Q: The target is a thioredoxin domain-containing protein from Bacillaceae.

Target sequence: MKEISQDEIFLILNKNHTGLIYLYTPLCGTCQTASKILSVLEELLHVPIAQANLNYAPDLAINLSIESVPCLLIVIDGQIIEKLYAFHSVPYLYEKLNQWFDTKKVR

Starting minibinder: GKKKRLKFLKKKLLRIFKKFAKEFGGTEEDVKEFEDFLENLDDDEDEDELIRILLKHLDKLQKKFLDKEDFDKDKR

A model of the two together, with the target as the first chain:
């Protein structure tokens, strides 16, 4: 997963881009698990997932109302349509992301 | 055809499983078990079912080595 900055996240939103943004912190134990699952899903879905360290993005949690980490943001045309906090079911995450990013779609 | 695509997909899924097992402290036995499972599957399985099988095995491996150990430690 590609590391991006707070400014790059706001650019995605302002430019009406579509994508997946994973938010984490280094001291978050469950974030290591989430990161490994998301790396697998990125490869299976052929959809890039960007990641950002929330410790270096203090305004992000407030401005986007991020309740906790790990958190996956689903962004469609600059809109956060969903914030996912549950990473305990790999099949659930696959089906959730496949709903929006099916590899059979144009890409 | 389909047989060739399925063989390619099985190789890709095995590579993904090996990477995941390495990250979660899976053993060579875990990898061999999954590899043998893939080799013994019928040639008529569809691609979506193979992906679901991978995800199920990854989920099981994750829970076995990460969540279960953390849970047992918290019970002290």
């Amino acid at each position: 997963m590609k590391e991006i900055s707070q400014d790059e996240i706001f650019l995605i939103l302002n430019k009406n881009h579509t994508g997946l943004i994973y938010l984490y912190t280094p001291l978050c134990g469950t974030c290591q698990t989430a990161s490994k699952i998301l790396s697998v899903l990125e490869e299976l879905l052929h959809v890039p997932i960007a990641q950002a360290n929330l410790n270096y993005a203090p305004d992000l949690a407030i401005n986007l109302s991020i309740e906790s980490v790990p958190c996956l943001l689903i962004v469609i045309d600059g809109q956060i349509i969903e914030k996912l906090y549950a990473f305990h079911s790999v099949p659930y995450l696959y089906e959730k992301l496949n709903q929006w990013f099916d590899t059979k779609k144009v890409r | 055809g389909k047989k060739k695509r399925l063989k390619f997909l099985k190789k890709k899924l095995l590579r993904i499983f090996k990477k995941f097992a390495k990250e979660f402290g899976g053993t060579e036995e875990d990898v061999k078990e999954f590899e043998d499972f893939l080799e013994n599957l019928d040639d008529d399985e569809d691609e979506d079912e193979l992906i679901r099988i991978l995800l199920k095995h990854l989920d099981k491996l994750q829970k076995k080595f990460l969540d279960k150990e953390d849970f047992d430690k918290d019970k002290r």

A: All structures and outcomes here come from computation, not from experimental measurement.

Q: What does F65Y do in the binder's third helix?

A: Predicted affinity increases, and this variant becomes the working design. Neither ring has a steady target contact, so any effect is probably indirect. The binder shifts: its Q62 gains a hydrogen bond to the backbone of target H88, its F24 trades target T33 for I37, and its D48 loses a salt bridge to target K104.

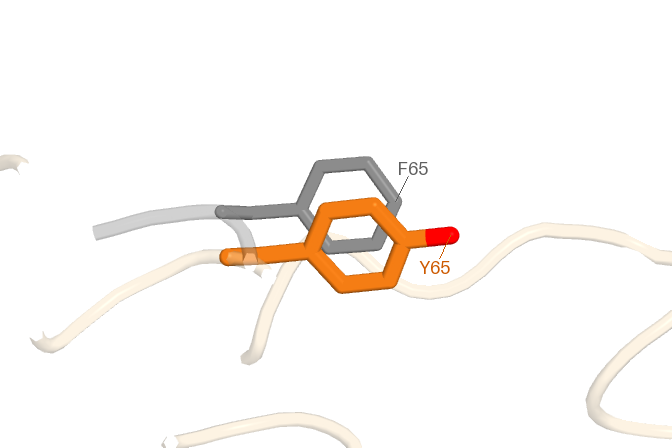
F65Y, with no target residue near enough to draw; close-ups show old side chains in gray, new ones in orange and target residues in blue. Here and below, any dashes link polar atoms that lie close in one sampled model; a bond that most other predictions lack is treated as absent in the text.

Q: What about E23L+D59V, in the first and third helices?

A: The calculation strongly disfavors the pair, and it is dropped. Binder E23 had rested against target K36, with a backbone hydrogen bond, while binder D59 lay against target P91. The variant has no reliable placement on the target, so neither substitution can be singled out.

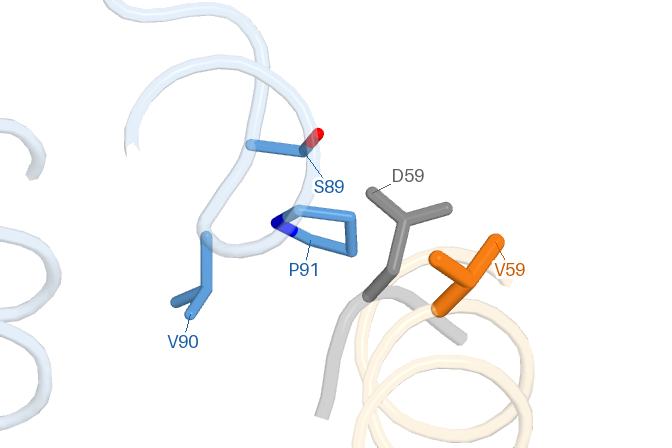
D59V beside target S89, V90 and P91.

Q: And L55M+L66F, both in the third helix?

A: This variant is predicted to bind worse and is set aside. Binder M55 keeps the leucine's contacts with target L44, P91 and Y94 and adds V90, but F66 only grazes target T33, where leucine had packed. The binder also moves. Either larger side chain may fit less well, despite the added contact.

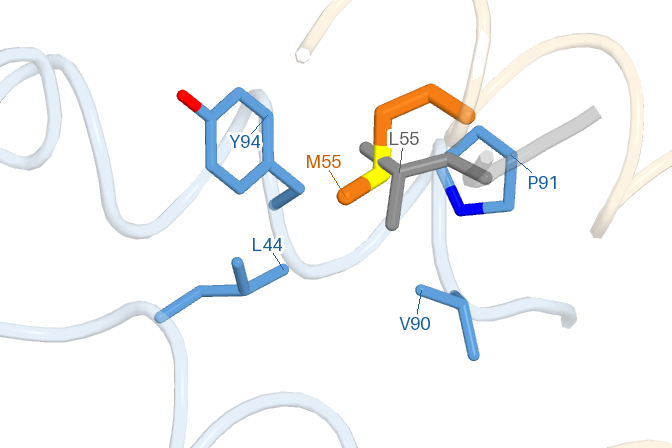
L55M among target L44, V90, P91 and Y94.

Q: How does L13I+I51Y fare?

A: Predicted binding is reduced, so the working design stands. In the first helix, binder position 13 loses its faint contact with target L44. In the third, I51 had packed against target Y94, whereas the tyrosine lies against L44. Giving up that nonpolar contact with Y94 may be the cost, though neither substitution is tested alone.

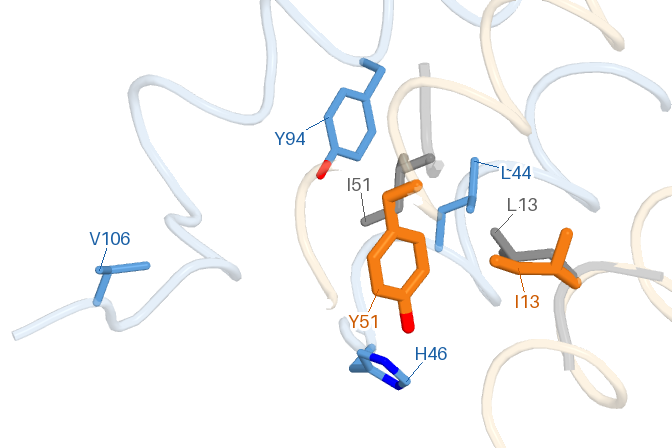
I51Y and L13I with target L44, H46, Y94 and V106.

Q: What happens with Q62L on its own?

A: Predicted affinity is essentially unchanged, and the substitution is not adopted here. Binder Q62 touches target I37 and hydrogen-bonds to the backbone of H88. Leucine cannot make that bond, but it keeps I37 and reaches target T33. Added packing plausibly offsets the lost polar contact.

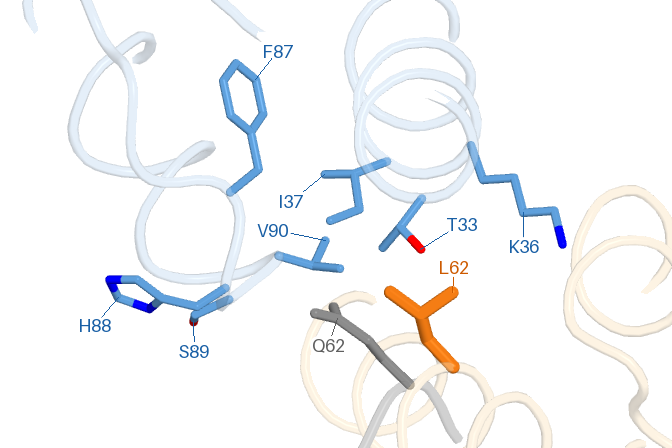
Q62L near target T33, K36, I37 and the stretch from F87 to V90.

Q: What of L54E+L55F, neighbors in the third helix?

A: They bring a predicted loss and are not kept. Binder L54 had packed against target L44, which the glutamate hardly reaches. F55 retains the leucine's partners and adds target L41 and V90, but the binder shifts and its Q62 loses the bond to target H88. A charge beside a nonpolar patch, a bulky ring, or both could be responsible.

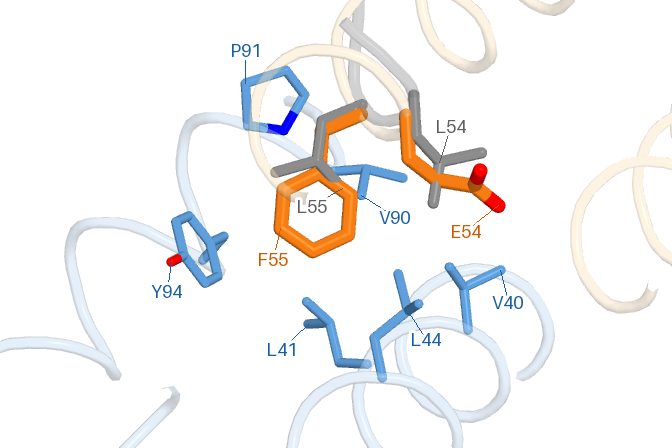
L55F and L54E with target V40, L41, L44, V90, P91 and Y94.

Q: Does L58I, which only rearranges a side chain, matter?

A: Yes, predicted affinity decreases, and leucine stays. Binder L58, in the third helix, rests on target V40, while isoleucine meets V90 instead. The binder moves, and its F24 loses target I37. Isoleucine branches closer to the backbone, which probably suits this spot less well despite being equally hydrophobic.

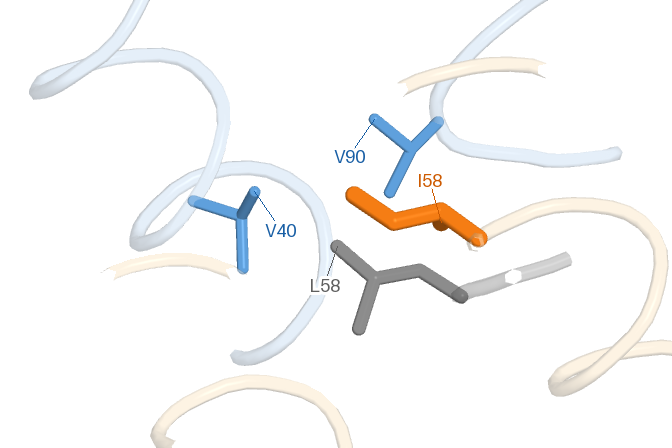
L58I with target V40 and V90.

Q: And D48E+I51K, early in the third helix?

A: The pair is disfavored by the calculation and left behind. Binder D48 has a salt bridge to target R107 in the working design, and glutamate instead hydrogen-bonds to target Y94. Binder K51 trades isoleucine's packing on Y94 for a bond to the backbone of target L44. As the binder shifts, its K19 also loses a salt bridge to target E43. The new hydrogen bonds apparently do not repay these losses.

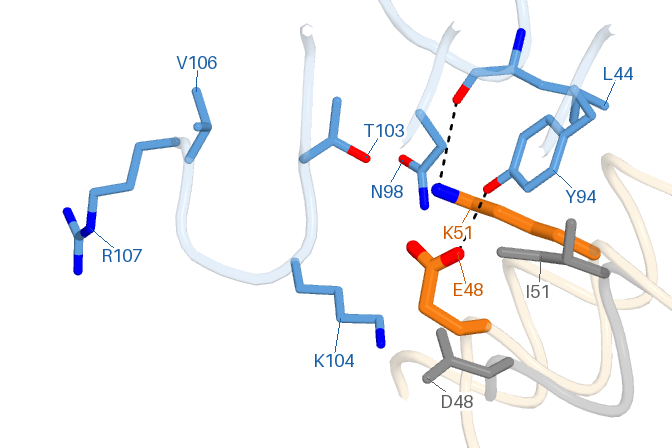
I51K and D48E with target L44, Y94, N98, T103, K104, V106 and R107.

Q: What does R52Y do in the same helix?

A: Predicted binding stays about the same, so arginine remains. Binder R52 forms a salt bridge with target E95, while tyrosine leans on target P91. Binder Q62 also loses its bond to target H88. The salt bridge appears replaceable, perhaps because ring packing compensates.

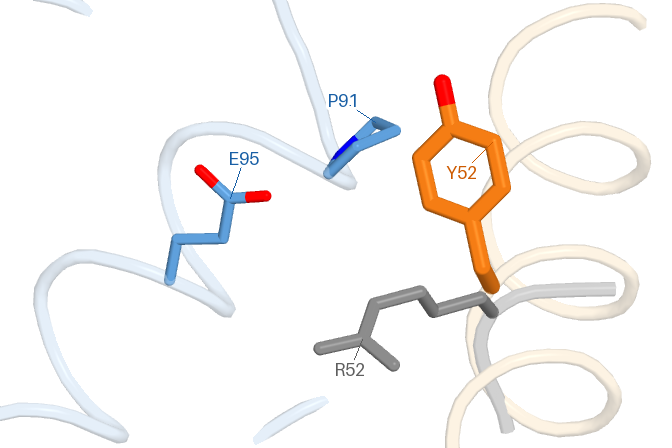
R52Y with target P91 and E95.

Q: How about F20V+D70F?

A: The predicted loss is large, and both are discarded. Binder F20, in the first helix, had covered target S39, V40 and E43, and D70, in the third, had hydrogen-bonded to target T33. The variant's position is too uncertain to assign contacts. Valine may leave a gap where the ring sat, but the lost aspartate could matter too.

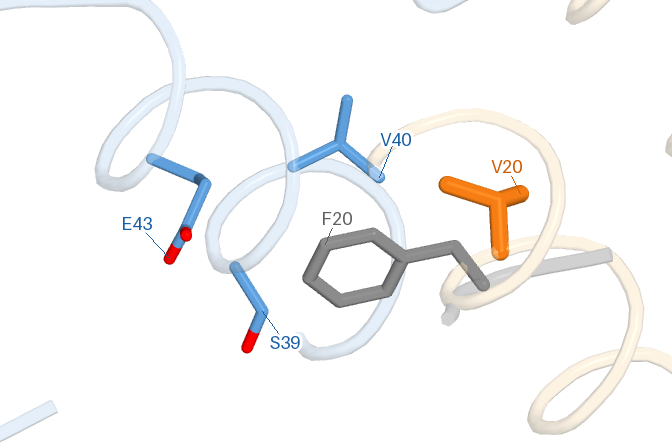
F20V, laid onto the working design's pose, with target S39, V40 and E43.

Q: What if the substitutions are D48Q+L55M?

A: The variant is predicted to bind worse and is not taken forward. Neutral Q48 loses the binder's salt bridge to target R107 and only brushes K104. Binder M55 again adds target V90, and the pose again shifts. Both variants containing this methionine lose ground, which casts suspicion on it without isolating it.

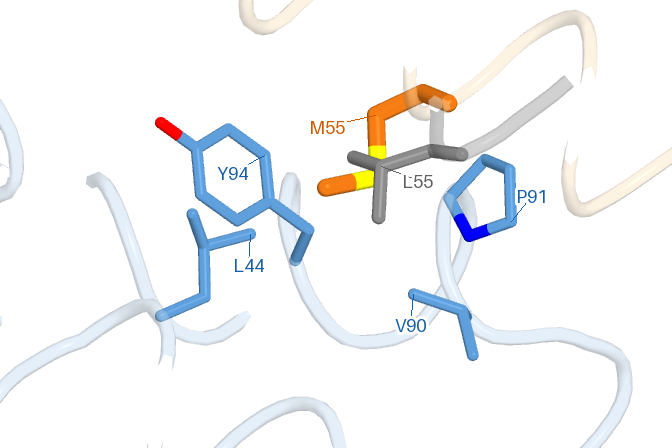
L55M with target L44, V90, P91 and Y94.

Q: And F20Y alone?

A: The calculation has no real preference, so phenylalanine stays. Tyrosine preserves the packing against target S39, V40 and E43, and adds hydrogen bonds to E43 and the S39 backbone. Elsewhere, binder L66 loses target T33. The new bonds may bring little because these polar groups must give up water to form them.

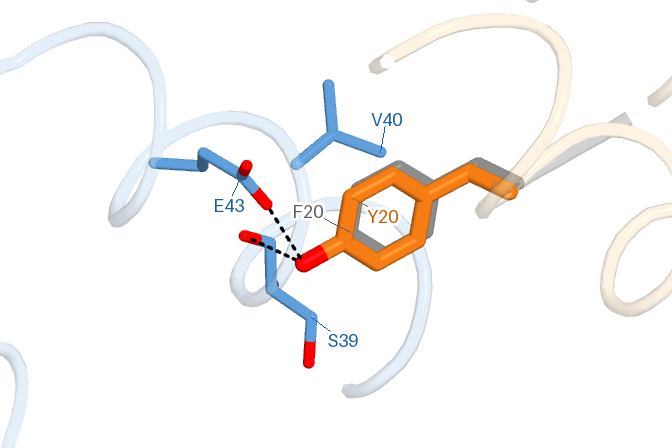
F20Y against target S39, V40 and E43.

Q: What does combining E23L+Q62L give?

A: Predicted affinity increases greatly, and this becomes the working design, with Y65 retained. Binder L23 still lies against target K36, whose long side chain offers nonpolar surface, though the backbone hydrogen bond is gone. Binder L62 gives up its hydrogen bond and packs against target I37, H88 and V90. In the shifted pose, binder K19, F24 and L58 gain contacts with target V40, T33 and V90, respectively.

Q62L alone was neutral, so the gain seems to need L23, by itself or in cooperation with L62. That also makes D59V the likelier cause of the earlier E23L+D59V loss.

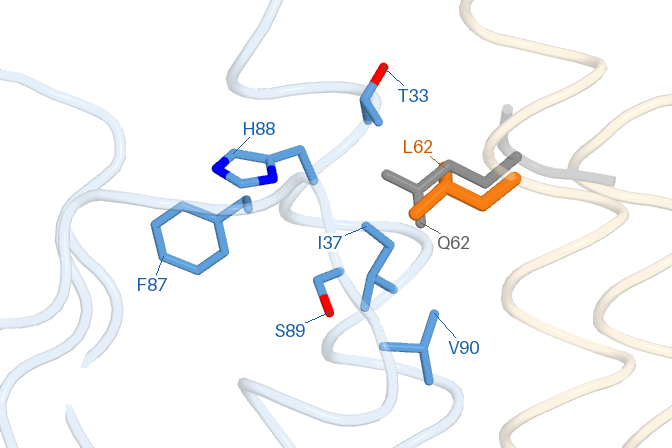
Q62L with target T33, I37 and the stretch from F87 to V90.

Q: What about L50V+D59Q, both in the third helix?

A: Predicted binding is improved, and both substitutions join the working design. Binder position 50 has no steady target contact with either side chain. Binder D59 had touched target P91 and hydrogen-bonded to the V90 backbone. The longer glutamine keeps these, adds a bond to the H88 backbone and packs against S89, while binder K63 loses its own bond to H88. An amide can both donate and accept hydrogen bonds, so Q59 is the more plausible contributor, although it is not isolated.

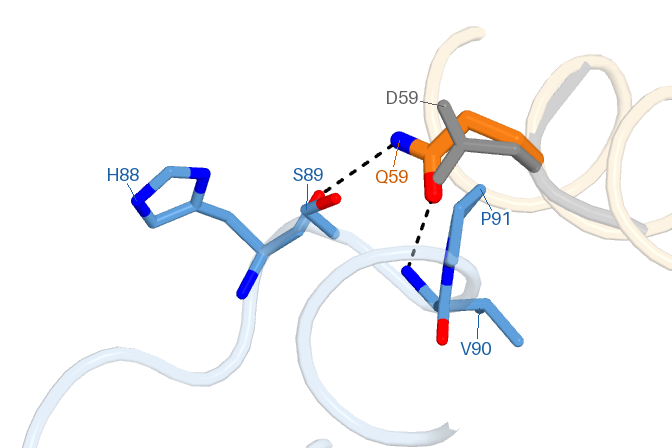
D59Q alongside target H88, S89, V90 and P91.

Q: How do two tyrosines, L58Y+L62Y, fare?

A: Predicted affinity decreases, so both leucines stay. Binder Y58 only skims target V40, L44 and V90, where leucine had packed on V90. Binder Y62 adds target T33 and V90 and a hydrogen bond to the F87 backbone. However, first-helix residues K19, L23 and F24 lose target V40, K36 and T33, respectively. The larger rings may be holding that helix away.

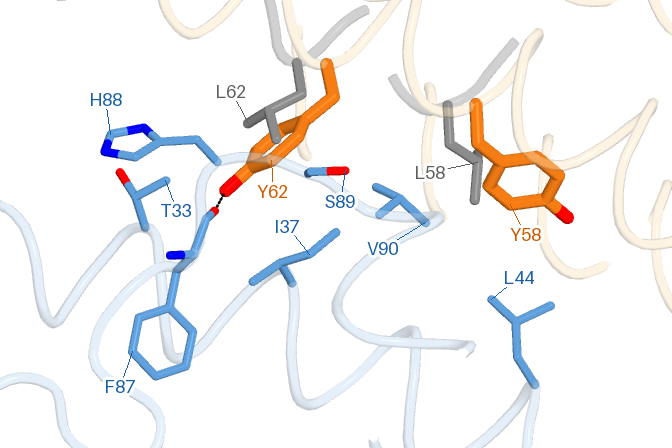
L62Y and L58Y with target T33, I37, L44 and the stretch from F87 to V90.

Q: And F24Y, in the first helix?

A: It is predicted to bind far worse and is rejected. Binder F24 packs against target T33, K36 and I37, but tyrosine keeps only K36. Nearby, binder K19, F20 and L23 lose target V40, V90 and K36, respectively. The site probably has neither room nor a good partner for a hydroxyl, although the same addition was tolerated at binder position 20.

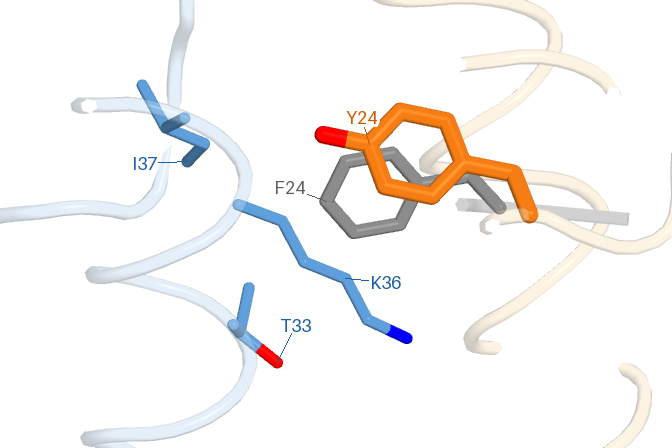
F24Y with target T33, K36 and I37.

Q: What happens with F20Q+Q59Y?

A: Predicted binding is sharply reduced, and the working design is retained. Binder F20 had packed on target V40 and V90, while Q59 had bonded to the backbone of target H88 and V90. No dependable pose emerges for the variant. It removes both a nonpolar ring and a well-matched amide, and either loss could be decisive.

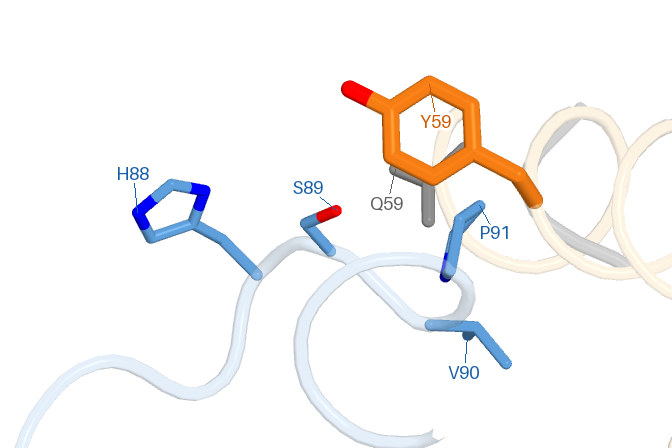
Q59Y, laid onto the working design's pose, with target H88, S89, V90 and P91.

Q: What about E39N+K60G, in the second and third helices?

A: Predicted affinity holds about level, and neither is adopted. These binder positions make no steady contact with the target before or after, which fits the lack of effect.

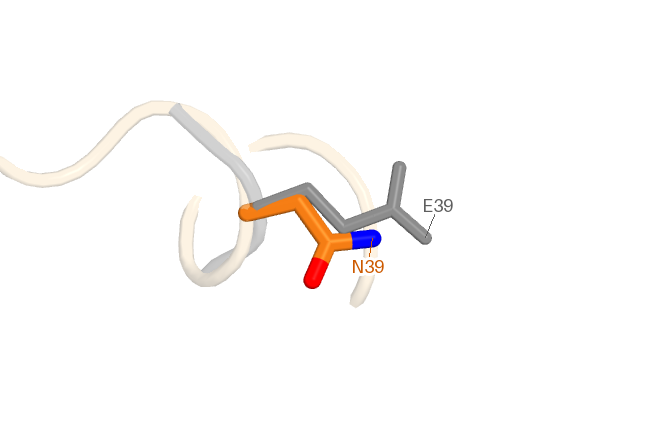
E39N, with no target residue near enough to draw.

Q: Which design comes out best overall?

A: The one carrying E23L+L50V+D59Q+Q62L+F65Y. It is predicted to bind far better than the starting design, with a confidently modelled interface.

Final sequence: GKKKRLKFLKKKLLRIFKKFAKLFGGTEEDVKEFEDFLENLDDDEDEDEVIRILLKHLQKLLKKYLDKEDFDKDKR

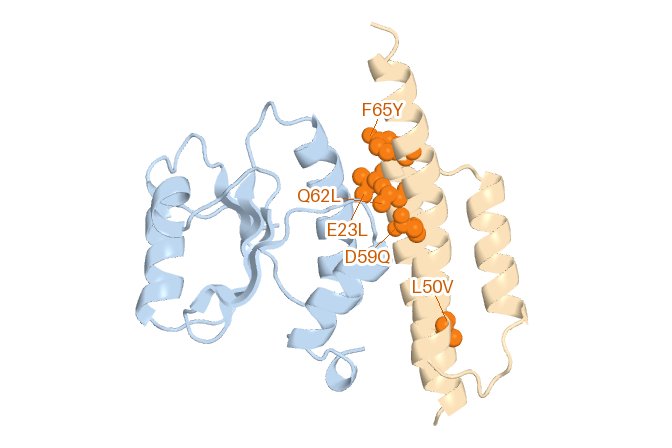
The final complex, with the target in pale blue, the binder in pale orange and side chains that differ from the start as orange spheres.

Q: What does this target want from a binder?

A: The predictions favor a nonpolar face, built from the binder's first and third helices, over target I37, V40, L44, V90, P91 and Y94. On the first helix, that means I16 against target L44, an aromatic ring at 20 over V40, leucine at 23 along K36, and phenylalanine at 24 against T33, K36 and I37. On the third, it means medium-sized aliphatic side chains: I51, L54, L55, L58 and L62.

Polar contacts complete the favored interface. Binder Q59 bonds to the backbone of target H88 and V90, R15 and K19 pair with target E43, and D48 pairs with target K104. Tyrosine is favored at binder position 65, apparently indirectly.

The clearest substitutions to avoid are F24Y and L58I, each disfavored alone. Paired variants also argue, less certainly, against charges at binder positions 51 and 54, larger side chains at 51, 55, 58 and 62, removing the ring at 20, and valine or tyrosine at 59. Throughout, the calculation appears to favor side chains that let both helices sit closely against the target over those that merely add contacts.